The target is an L,D-transpeptidase family protein from Streptomyces.

Target sequence: MTEPPPVLLRPKDGSVPLGWEAIRVARFYGLQVLTRLNPPGTVVIDPVGQAVYLFVALGATGQWPPLPEQGRLTVTTSVDLPPASRRTPPGTYWLVPPSRGAIRLTNADALRKALADLLPEWTGGLR

Starting nanobody, numbered sequentially along the chain: DVQLVESGGGLVNPGGSLRLSCAASGRTFSNQIMGWFRQAPGKEREFVVAIIKQYALPDAVSLEGRFTISRDNAKNTVYLQINSLRPEDTAVYYCASLNLGTFGDFTDPDGVDYWGQGTLVTVSS

Predicted starting complex, target first:
């Protein structure tokens, strides 16, 4: 049985899009961070870009230290979300799927601490 | 003292299926990342598939979705379902666990914390 045709979910699809921003990080670090989150929120894998997306409340990263280059860590509101049922490649797919059609947010402070542990040079401004 | 014991290997016909098991034991067993690697005769050990907590990753694209990992936490066991077996799948299959606190890329065999002894899968040609 094949999956339904791909459907791209955009940040403005009406579920939780006005309330989130995504943290993009290299897949190596993004997969490791999952072991430090209990529970993680929604997680998207981009196999072509070798990246992982995690989702936090919109604006939650405003007080984060400047982002390191290590891990290709970025914050974005522009994510090509996978079709709702996509759990495997090719293309982006849900590793931790949305709950009842809505993106589940990861606690931003917990995510920052987990990423900082994996990215030892991420200390930001004054300590 | 984590111990990993694979079972379920054997001789199978091309196109067949096989399920391997990996029983994990140890007083401090809390491995959140488990995986399967394989080593064909004369080749390097290569990554097959992994699972993080309860989240199974797809196998490598070159394996075409034929390898599926699962786990049963109540039994402390990880499984590898292999479908559409081909002669090139003949290899010793190793269960692996990773401790992310010390690792690089977990798909790299050098990053594995604990190995099982392996179980042989032979696909007749």
């Amino acid at each position: 049985m094949t999956e339904p045709p791909p459907v791209l979910l955009r940040p403005k699809d009406g579920s939780v899009p006005l309330g989130w921003e995504a943290i993009r990080v290299a897949r190596f670090y993004g997969l490791q961070v999952l072991t430090r989150l209990n529970p993680p929120g929604t997680v998207v894998i981009d196999p072509v870009g070798q990246a992982v997306y995690l989702f936090v409340a919109l604006g939650a990263t405003g007080q984060w230290p400047p982002l390191p280059e290590q891990g290709r860590l970025t914050v974005t509101t522009s994510v090509d979300l996978p079709p709702a049922s996509r759990r495997t490649p090719p293309g982006t797919y849900w590793l931790v799927p949305p709950s009842r059609g809505a993106i589940r947010l990861t606690n931003a402070d917990a995510l920052r601490k987990a990423l900082a542990d994996l990215l030892p040079e991420w200390t930001g401004g004054l300590r | 003292d984590v111990q990993l014991v694979e079972s379920g290997g054997g001789l199978v016909n091309p196109g067949g299926s096989l399920r391997l098991s990996c029983a994990a034991s140890g007083r401090t067993f809390s491995n959140q990342i488990m995986g399967w690697f394989r080593q064909a005769p004369g080749k390097e050990r290569e990554f097959v598939v992994a699972i993080i907590k309860q989240y199974a990753l797809p196998d490598a694209v070159s394996l075409e979705g034929r390898f599926t990992i699962s786990r049963d936490n109540a039994k402390n066991t990880v499984y590898l379902q292999i479908n559409s077996l081909r002669p090139e799948d003949t290899a010793v299959y190793y269960c692996a666990s990773l401790n992310l606190g010390t690792f690089g890329d977990f798909t790299d065999p050098d990053g594995v914390d604990y190995w099982g002894q392996g179980t042989l899968v032979t696909v007749s040609s």

Every structure and outcome here is computed, not measured, with each effect coming from a comparison of predicted interfaces.

## Candidate 1: histidine at 53

How does p.Lys53His look for binding?

Prediction: Very poor; binding deteriorates sharply. In the starting nanobody, our first template, Lys53 of CDR2 rests against target Thr35 and hydrogen-bonds to the backbone of target Leu37. With histidine, no reliable complex emerges. The short, rigid ring probably cannot reach where lysine's flexible chain does.

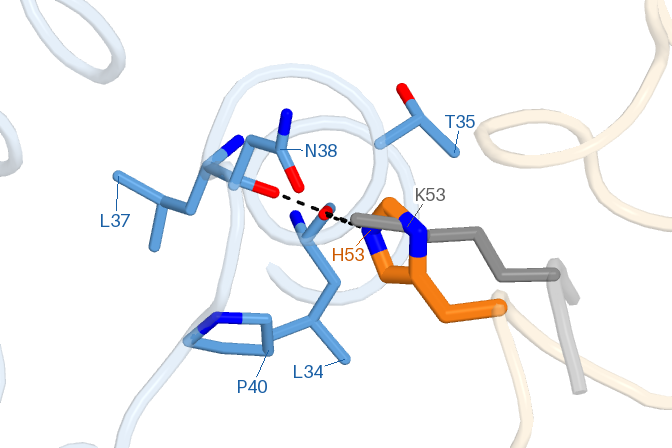
The p.Lys53His site, with the old side chain in gray, the new one in orange, and target Leu34, Thr35, Leu37, Asn38 and Pro40 in blue. Only one of the repeated predictions is pictured each time, with dashes for its possible hydrogen bonds; the text goes by what most predictions agree on, which may be fewer bonds.

## Candidate 2: arginine at 104

Does p.Gly104Arg improve binding to the target?

Prediction: No, it makes binding worse. Gly104 in the binder's CDR3 only grazes target Phe28, and the mutant's placement is uncertain. Replacing glycine adds bulk and restricts the backbone, but so faint a contact does not explain the loss.

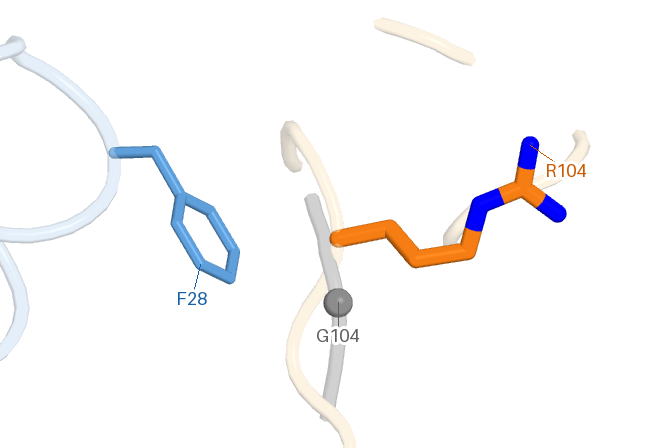
The p.Gly104Arg mutation beside target Phe28.

## Candidate 3: arginine at 53

Does p.Lys53Arg reduce the binder's affinity for the target?

Prediction: Yes, affinity seems to decrease. Arginine keeps the positive charge that lysine brings near target Thr35 and Leu37, yet the nanobody no longer docks convincingly. Since histidine also loses, this CDR2 site appears to favor lysine's particular length and compact tip.

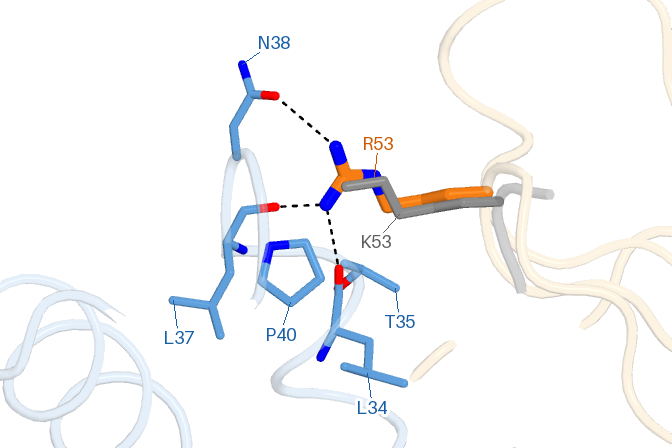
The p.Lys53Arg mutation with target Thr35, Leu37 and Asn38.

## Candidate 4: aspartate at 101

How does binding look with p.Gly101Asp?

Prediction: Poor; binding deteriorates. Gly101 in CDR3 has no lasting contact with the target, and the aspartate version cannot be placed reliably. Contacts offer no explanation, though the loop may need glycine's flexibility here.

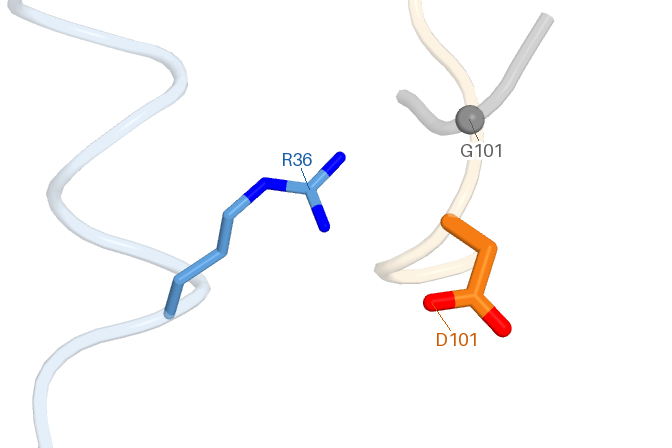
The p.Gly101Asp mutation and target Arg36.

## Candidate 5: positions 98, 100 and 104

Does p.Leu98Asp/p.Leu100Arg/p.Gly104Arg improve binding to the target?

Prediction: Yes, and this becomes the template. In CDR3, Leu98 has no regular partner, whereas Asp98 hydrogen-bonds to target Gln32. Binder Leu100 lies against target Gln32 and Thr35; its arginine replacement hydrogen-bonds to Thr35, despite coming near the like charge of target Arg36. Binder Arg104 only brushes target Phe28, as glycine does, while binder Phe103 gains contact with that ring.

Polar side chains plausibly suit this polar stretch of target helix better than leucines. Still, the mutations arrive together, so none can claim the gain, and p.Gly104Arg alone is unfavorable.

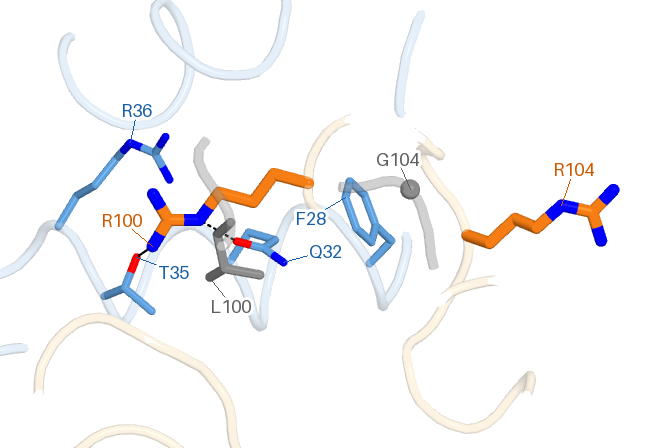
The p.Leu100Arg/p.Gly104Arg mutations with target Phe28, Gln32, Thr35 and Arg36.

## Candidate 6: positions 33, 52 and 55

Does p.Ile33Thr/p.Ile52Leu/p.Tyr55Phe reduce affinity?

Prediction: Yes, affinity seems to fall steeply. In the template, Ile33 of CDR1 skims target Leu31, Gln32 and Thr35. In CDR2, Ile52 sits against target Leu31 and Leu34, and Tyr55 against target Pro40, Leu95 and Val96. The mutant has no dependable docking. Added polarity, shifted branching or the missing tyrosine hydroxyl could each be responsible.

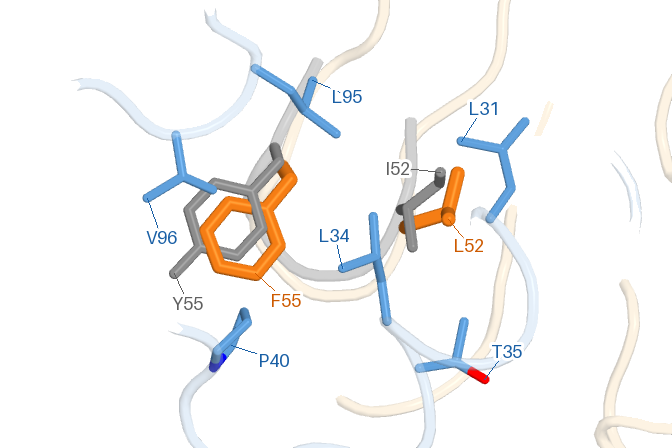
The p.Ile52Leu/p.Tyr55Phe mutations with target Leu31, Leu34, Pro40, Leu95 and Val96.

## Candidate 7: tyrosine at 106

How does p.Phe106Tyr look for binding?

Prediction: Poor; binding weakens. Phe106 in CDR3 makes no consistent contact, while tyrosine hydrogen-bonds to target Arg27 and leans on target Leu31. However, binder Asp105 loses its salt bridge to that arginine and meets target Phe28, and binder Lys53 loses a hydrogen bond to target Asn38. These losses may outweigh the gains, even with binder Arg100 now clear of target Arg36.

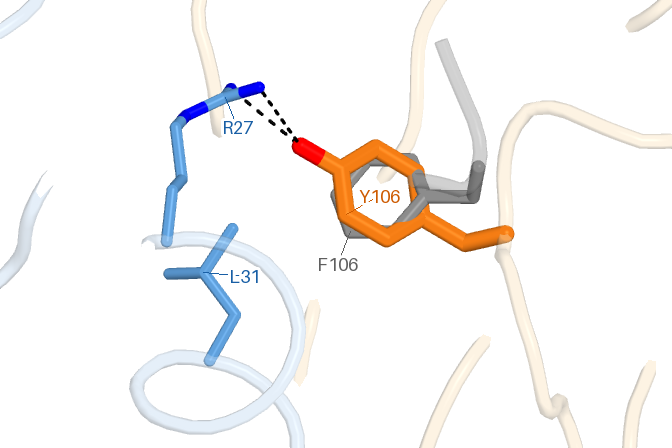
The p.Phe106Tyr mutation with target Arg27 and Leu31.

## Candidate 8: tryptophan at 57

Does p.Leu57Trp improve binding to the target?

Prediction: No, it makes binding much worse. Leu57 in CDR2 nestles against target Leu31 and Leu95, and with tryptophan the binding geometry is unresolved. The site is hydrophobic, but it likely lacks room for a broad double ring.

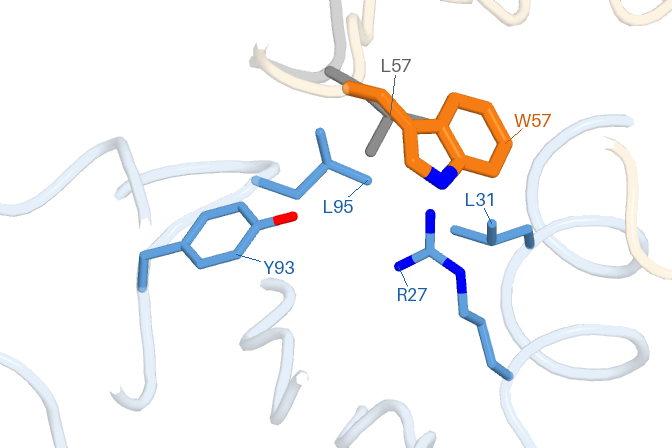
The p.Leu57Trp variant laid onto the template's pose, with target Arg27, Leu31, Tyr93 and Leu95.

## Candidate 9: histidine at 58

Does p.Pro58His reduce the binder's affinity?

Prediction: No, affinity seems to increase, and His58 joins the template. At this CDR2 position, histidine keeps proline's contacts with target Thr88, Pro89 and Tyr93 and adds a backbone hydrogen bond to Tyr93. Binder Tyr55 also reaches target Pro97. Proline constrains the backbone and has no amide hydrogen to donate, so its removal may be what permits the new bond.

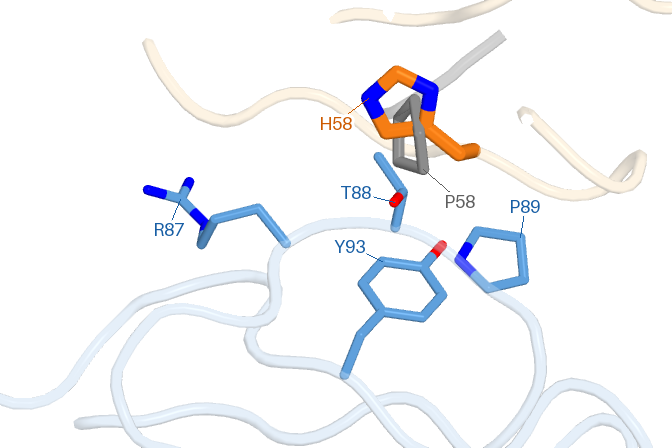
The p.Pro58His mutation with target Arg87, Thr88, Pro89 and Tyr93.

## Candidate 10: positions 57, 59 and 107

How does p.Leu57Phe/p.Asp59Tyr/p.Thr107Ser look for binding?

Prediction: Very poor; binding deteriorates greatly. Template Leu57 contacts target Leu31 and Ile45, while target Arg27 is held by a salt bridge from Asp59 in CDR2 and a hydrogen bond from Thr107 in CDR3. The mutant yields no trustworthy arrangement. Tyrosine cannot supply the negative charge, and phenylalanine may crowd its site, but the individual costs are unknown.

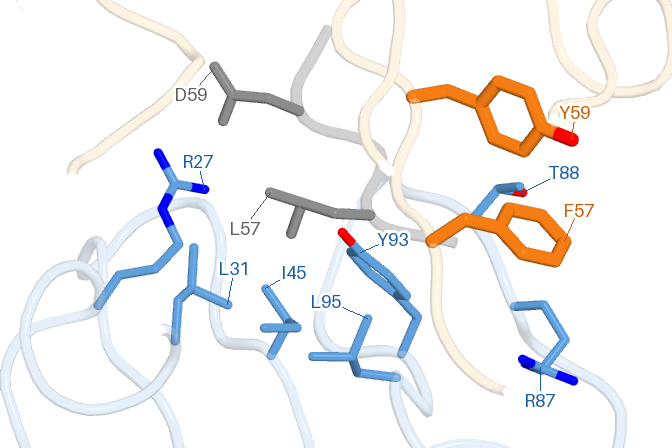
The p.Leu57Phe/p.Asp59Tyr mutations laid onto the template's pose, with target Arg27, Leu31, Ile45 and Tyr93.

## Candidate 11: leucine at 52

Does p.Ile52Leu on its own improve binding?

Prediction: No, it's roughly neutral, and the template keeps isoleucine. Leucine preserves the CDR2 contacts with target Leu31 and Leu34 and adds Thr35. Binder Ala60 gains target Val48, and binder Phe106 gains target Arg27 and Leu31. In exchange, binder Lys53, Tyr55 and Asp98 lose their links to target Thr35, Pro97 and Gln32, respectively. Either aliphatic shape seems acceptable, which suggests that candidate 6 suffers from its other mutations or their combination.

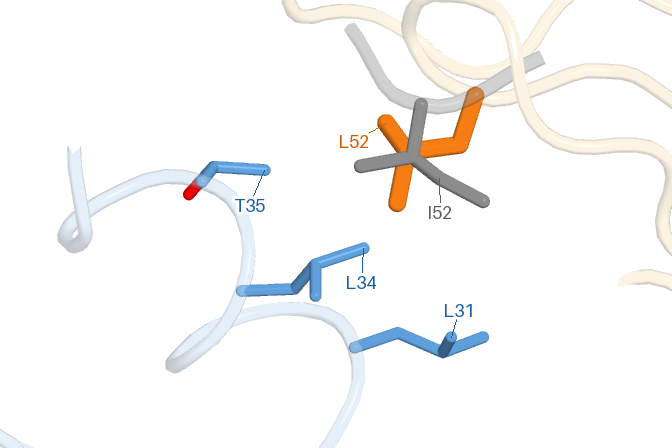
The p.Ile52Leu mutation with target Leu31, Leu34 and Thr35.

## Candidate 12: serine at 98

Does p.Asp98Ser reduce affinity for the target?

Prediction: Yes, affinity seems to decrease. Asp98 in CDR3 hydrogen-bonds to target Gln32, whereas serine, like the original leucine, finds no persistent partner. Serine may be too short for that bond, or aspartate's charge may help organize the loop.

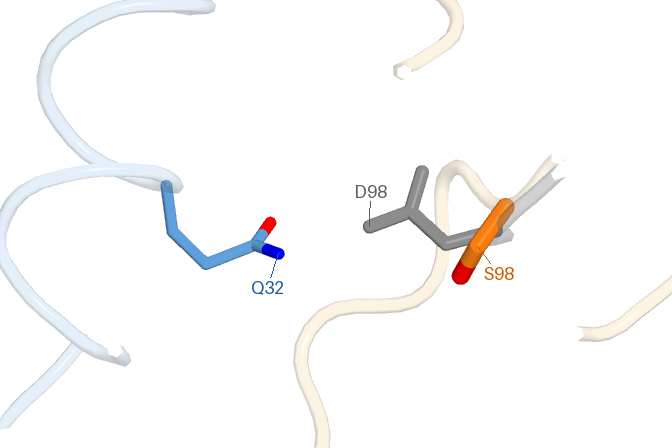
The p.Asp98Ser mutation and target Gln32.

## Candidate 13: proline at 100

How does binding fare with p.Arg100Pro?

Prediction: Very poorly; it deteriorates sharply. Arg100 in CDR3 lies along target Gln32 and hydrogen-bonds to target Thr35. Proline does neither, and the bond from binder Asp98 to target Gln32 disappears too. Binder Phe103 newly meets target Leu118, hinting that proline rearranges the loop as well as removing a long side chain.

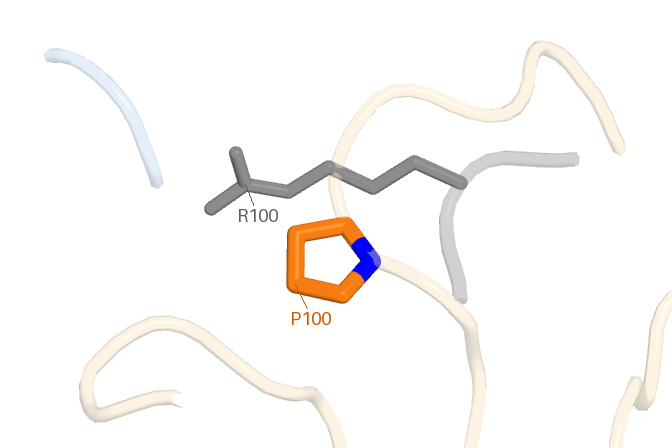
The p.Arg100Pro site, with the template laid onto the new pose and no target residue near enough to draw.

## Candidate 14: positions 102 to 104

Does p.Thr102Leu/p.Phe103Met/p.Arg104Tyr improve binding?

Prediction: No, it makes binding far worse. In CDR3, Leu102 gains a contact with target Phe28 that threonine lacks. Met103 loses phenylalanine's faint touch on that ring, and Tyr104 stays as marginal as arginine. Binder Asp98 also loses its bond to target Gln32. These modest contact changes do not account well for so large a drop, and no single mutation can be blamed.

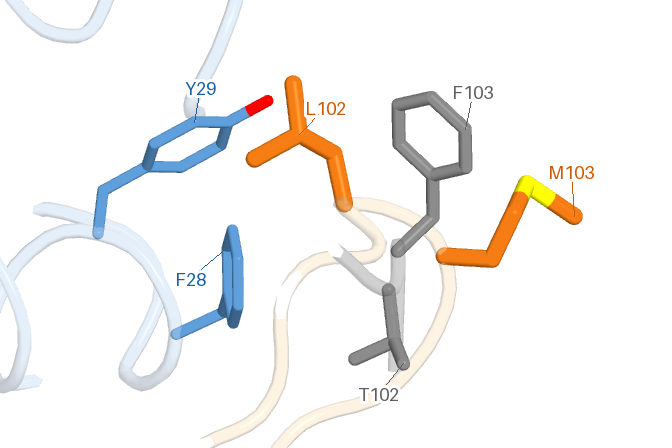
The p.Thr102Leu/p.Phe103Met mutations with target Phe28 and Tyr29, the template laid onto the new pose.

## Candidate 15: proline at 55

Does p.Tyr55Pro reduce the binder's affinity?

Prediction: Yes, affinity seems to drop drastically. Tyr55 in CDR2 spreads across target Pro40, Leu95, Val96 and Pro97, and the proline mutant finds no convincing position. A broad aromatic ring probably suits this nonpolar patch, while proline covers less of it and may distort the loop.

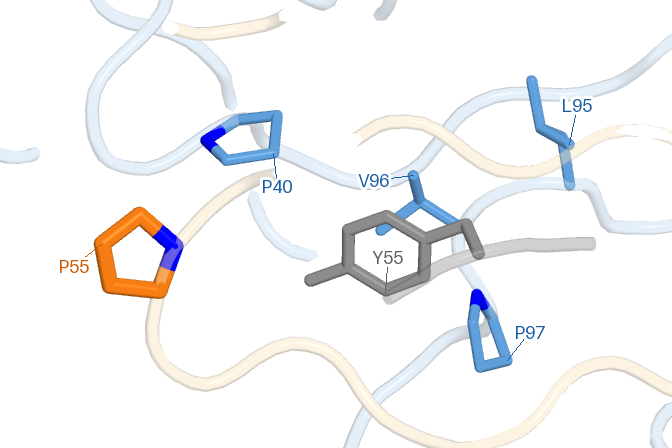
The p.Tyr55Pro variant laid onto the template's pose, with target Pro40, Leu95, Val96 and Pro97.

## Candidate 16: glycine at 103

How does p.Phe103Gly look for binding?

Prediction: Promising: binding improves, and this becomes the template. Both residues at this CDR3 position merely graze target Phe28, so the changes lie elsewhere. Binder Ile52, Lys53 and Ala60 gain contacts with target Thr35, Leu34 and Val48, respectively, while binder Tyr55 leaves target Pro97 and binder Asp98 gives up its bond to target Gln32. Shedding a bulky, little-used ring may let CDR2 settle more closely, and the Asp98 bond appears dispensable in this setting.

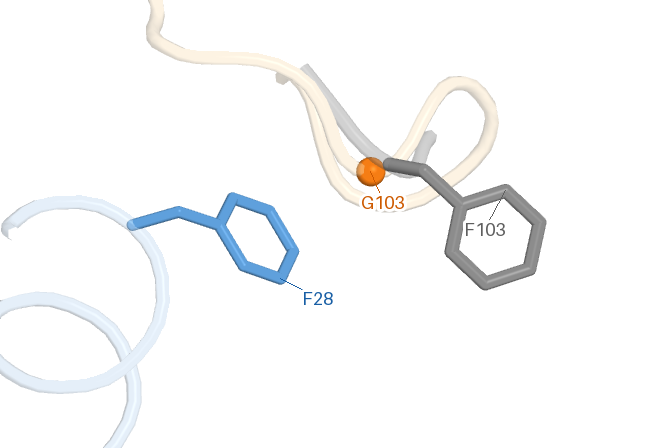
The p.Phe103Gly mutation beside target Phe28.

## Candidate 17: isoleucine at 55

Does p.Tyr55Ile improve binding to the target?

Prediction: No, it makes binding much worse. Isoleucine still touches target Pro40, Leu95 and Val96, but its CDR2 neighbors change partners. Binder Lys53 loses its packing and backbone hydrogen bond with target Leu34, and binder Leu57 leaves target Ile45. New links from binder Asp59 to target Arg27 and Tyr93, and from binder Val61 to target Pro89, do not compensate. Tyrosine's size and shape may help position the whole loop.

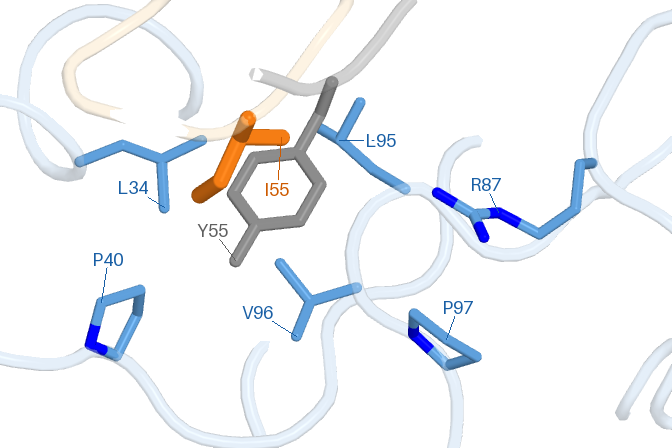
The p.Tyr55Ile mutation with target Leu34, Pro40, Leu95 and Val96.

## Candidate 18: proline at 58

Does the reversion p.His58Pro reduce affinity?

Prediction: Yes, affinity seems to decrease, so His58 stays. Proline retains the CDR2 contacts with target Thr88, Pro89 and Tyr93 but forfeits the backbone hydrogen bond. Binder Ile52 and Lys53 lose hold of target Thr35 and Leu34, respectively, although binder Ile33 gains target Leu31 and binder Leu57 gains target Leu95. This mirrors candidate 9 and supports the idea that the backbone bond matters.

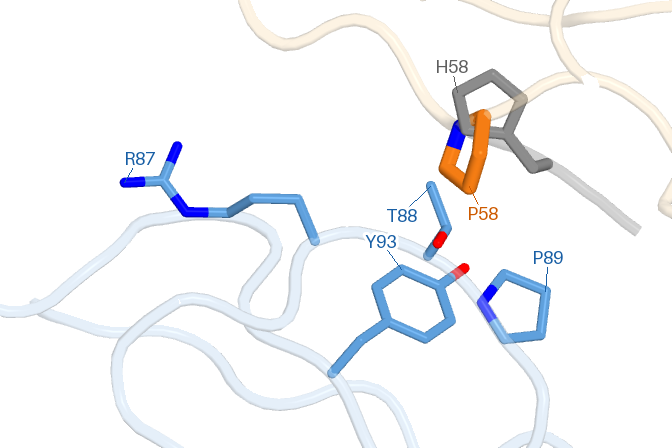
The p.His58Pro mutation with target Arg87, Thr88, Pro89 and Tyr93, the template laid onto the new pose.

## What does this target want?

The best design overall is candidate 16, which carries p.Pro58His/p.Leu98Asp/p.Leu100Arg/p.Phe103Gly/p.Gly104Arg. It is predicted to bind far better than the starting nanobody, with a confidently modelled interface.

Final sequence: DVQLVESGGGLVNPGGSLRLSCAASGRTFSNQIMGWFRQAPGKEREFVVAIIKQYALHDAVSLEGRFTISRDNAKNTVYLQINSLRPEDTAVYYCASDNRGTGRDFTDPDGVDYWGQGTLVTVSS

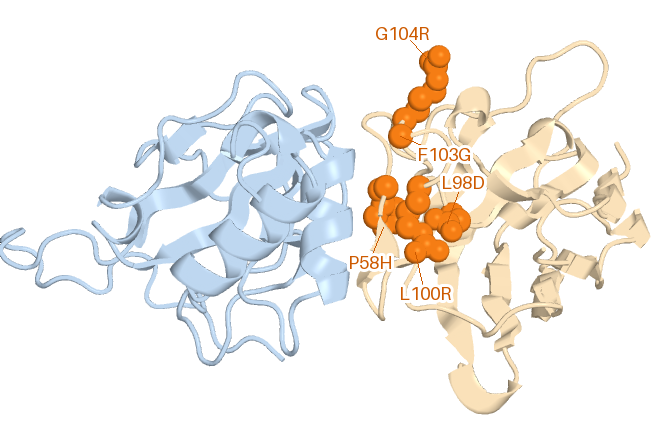
The final complex, with the target in pale blue, the binder in pale orange and the side chains that differ from the start as orange spheres.

The predictions favor an interface carried mainly by the binder's CDR2. Position 52 takes isoleucine or leucine against target Leu31 and Leu34, and position 53 prefers lysine, which reaches target Asn38 and the backbone of target Leu34 and Leu37. Tyrosine is favored at binder position 55, over target Pro40, Leu95 and Val96, and leucine at 57, beside target Leu31 and Ile45. At binder position 58, histidine combines packing with a backbone hydrogen bond to target Tyr93.

In CDR3, the predictions favor aspartate at 98 and arginine at 100, near target Gln32, along with glycine at 101 and 103 and a preserved salt bridge from Asp105 to target Arg27. They disfavor proline at binder positions 55, 58 and 100, a bulky aromatic ring at 57, and histidine or arginine at 53. They also warn against trusting a residue's own contacts alone: tyrosine at 106 adds contacts and isoleucine at 55 keeps them, yet both disturb their neighbors and weaken predicted binding.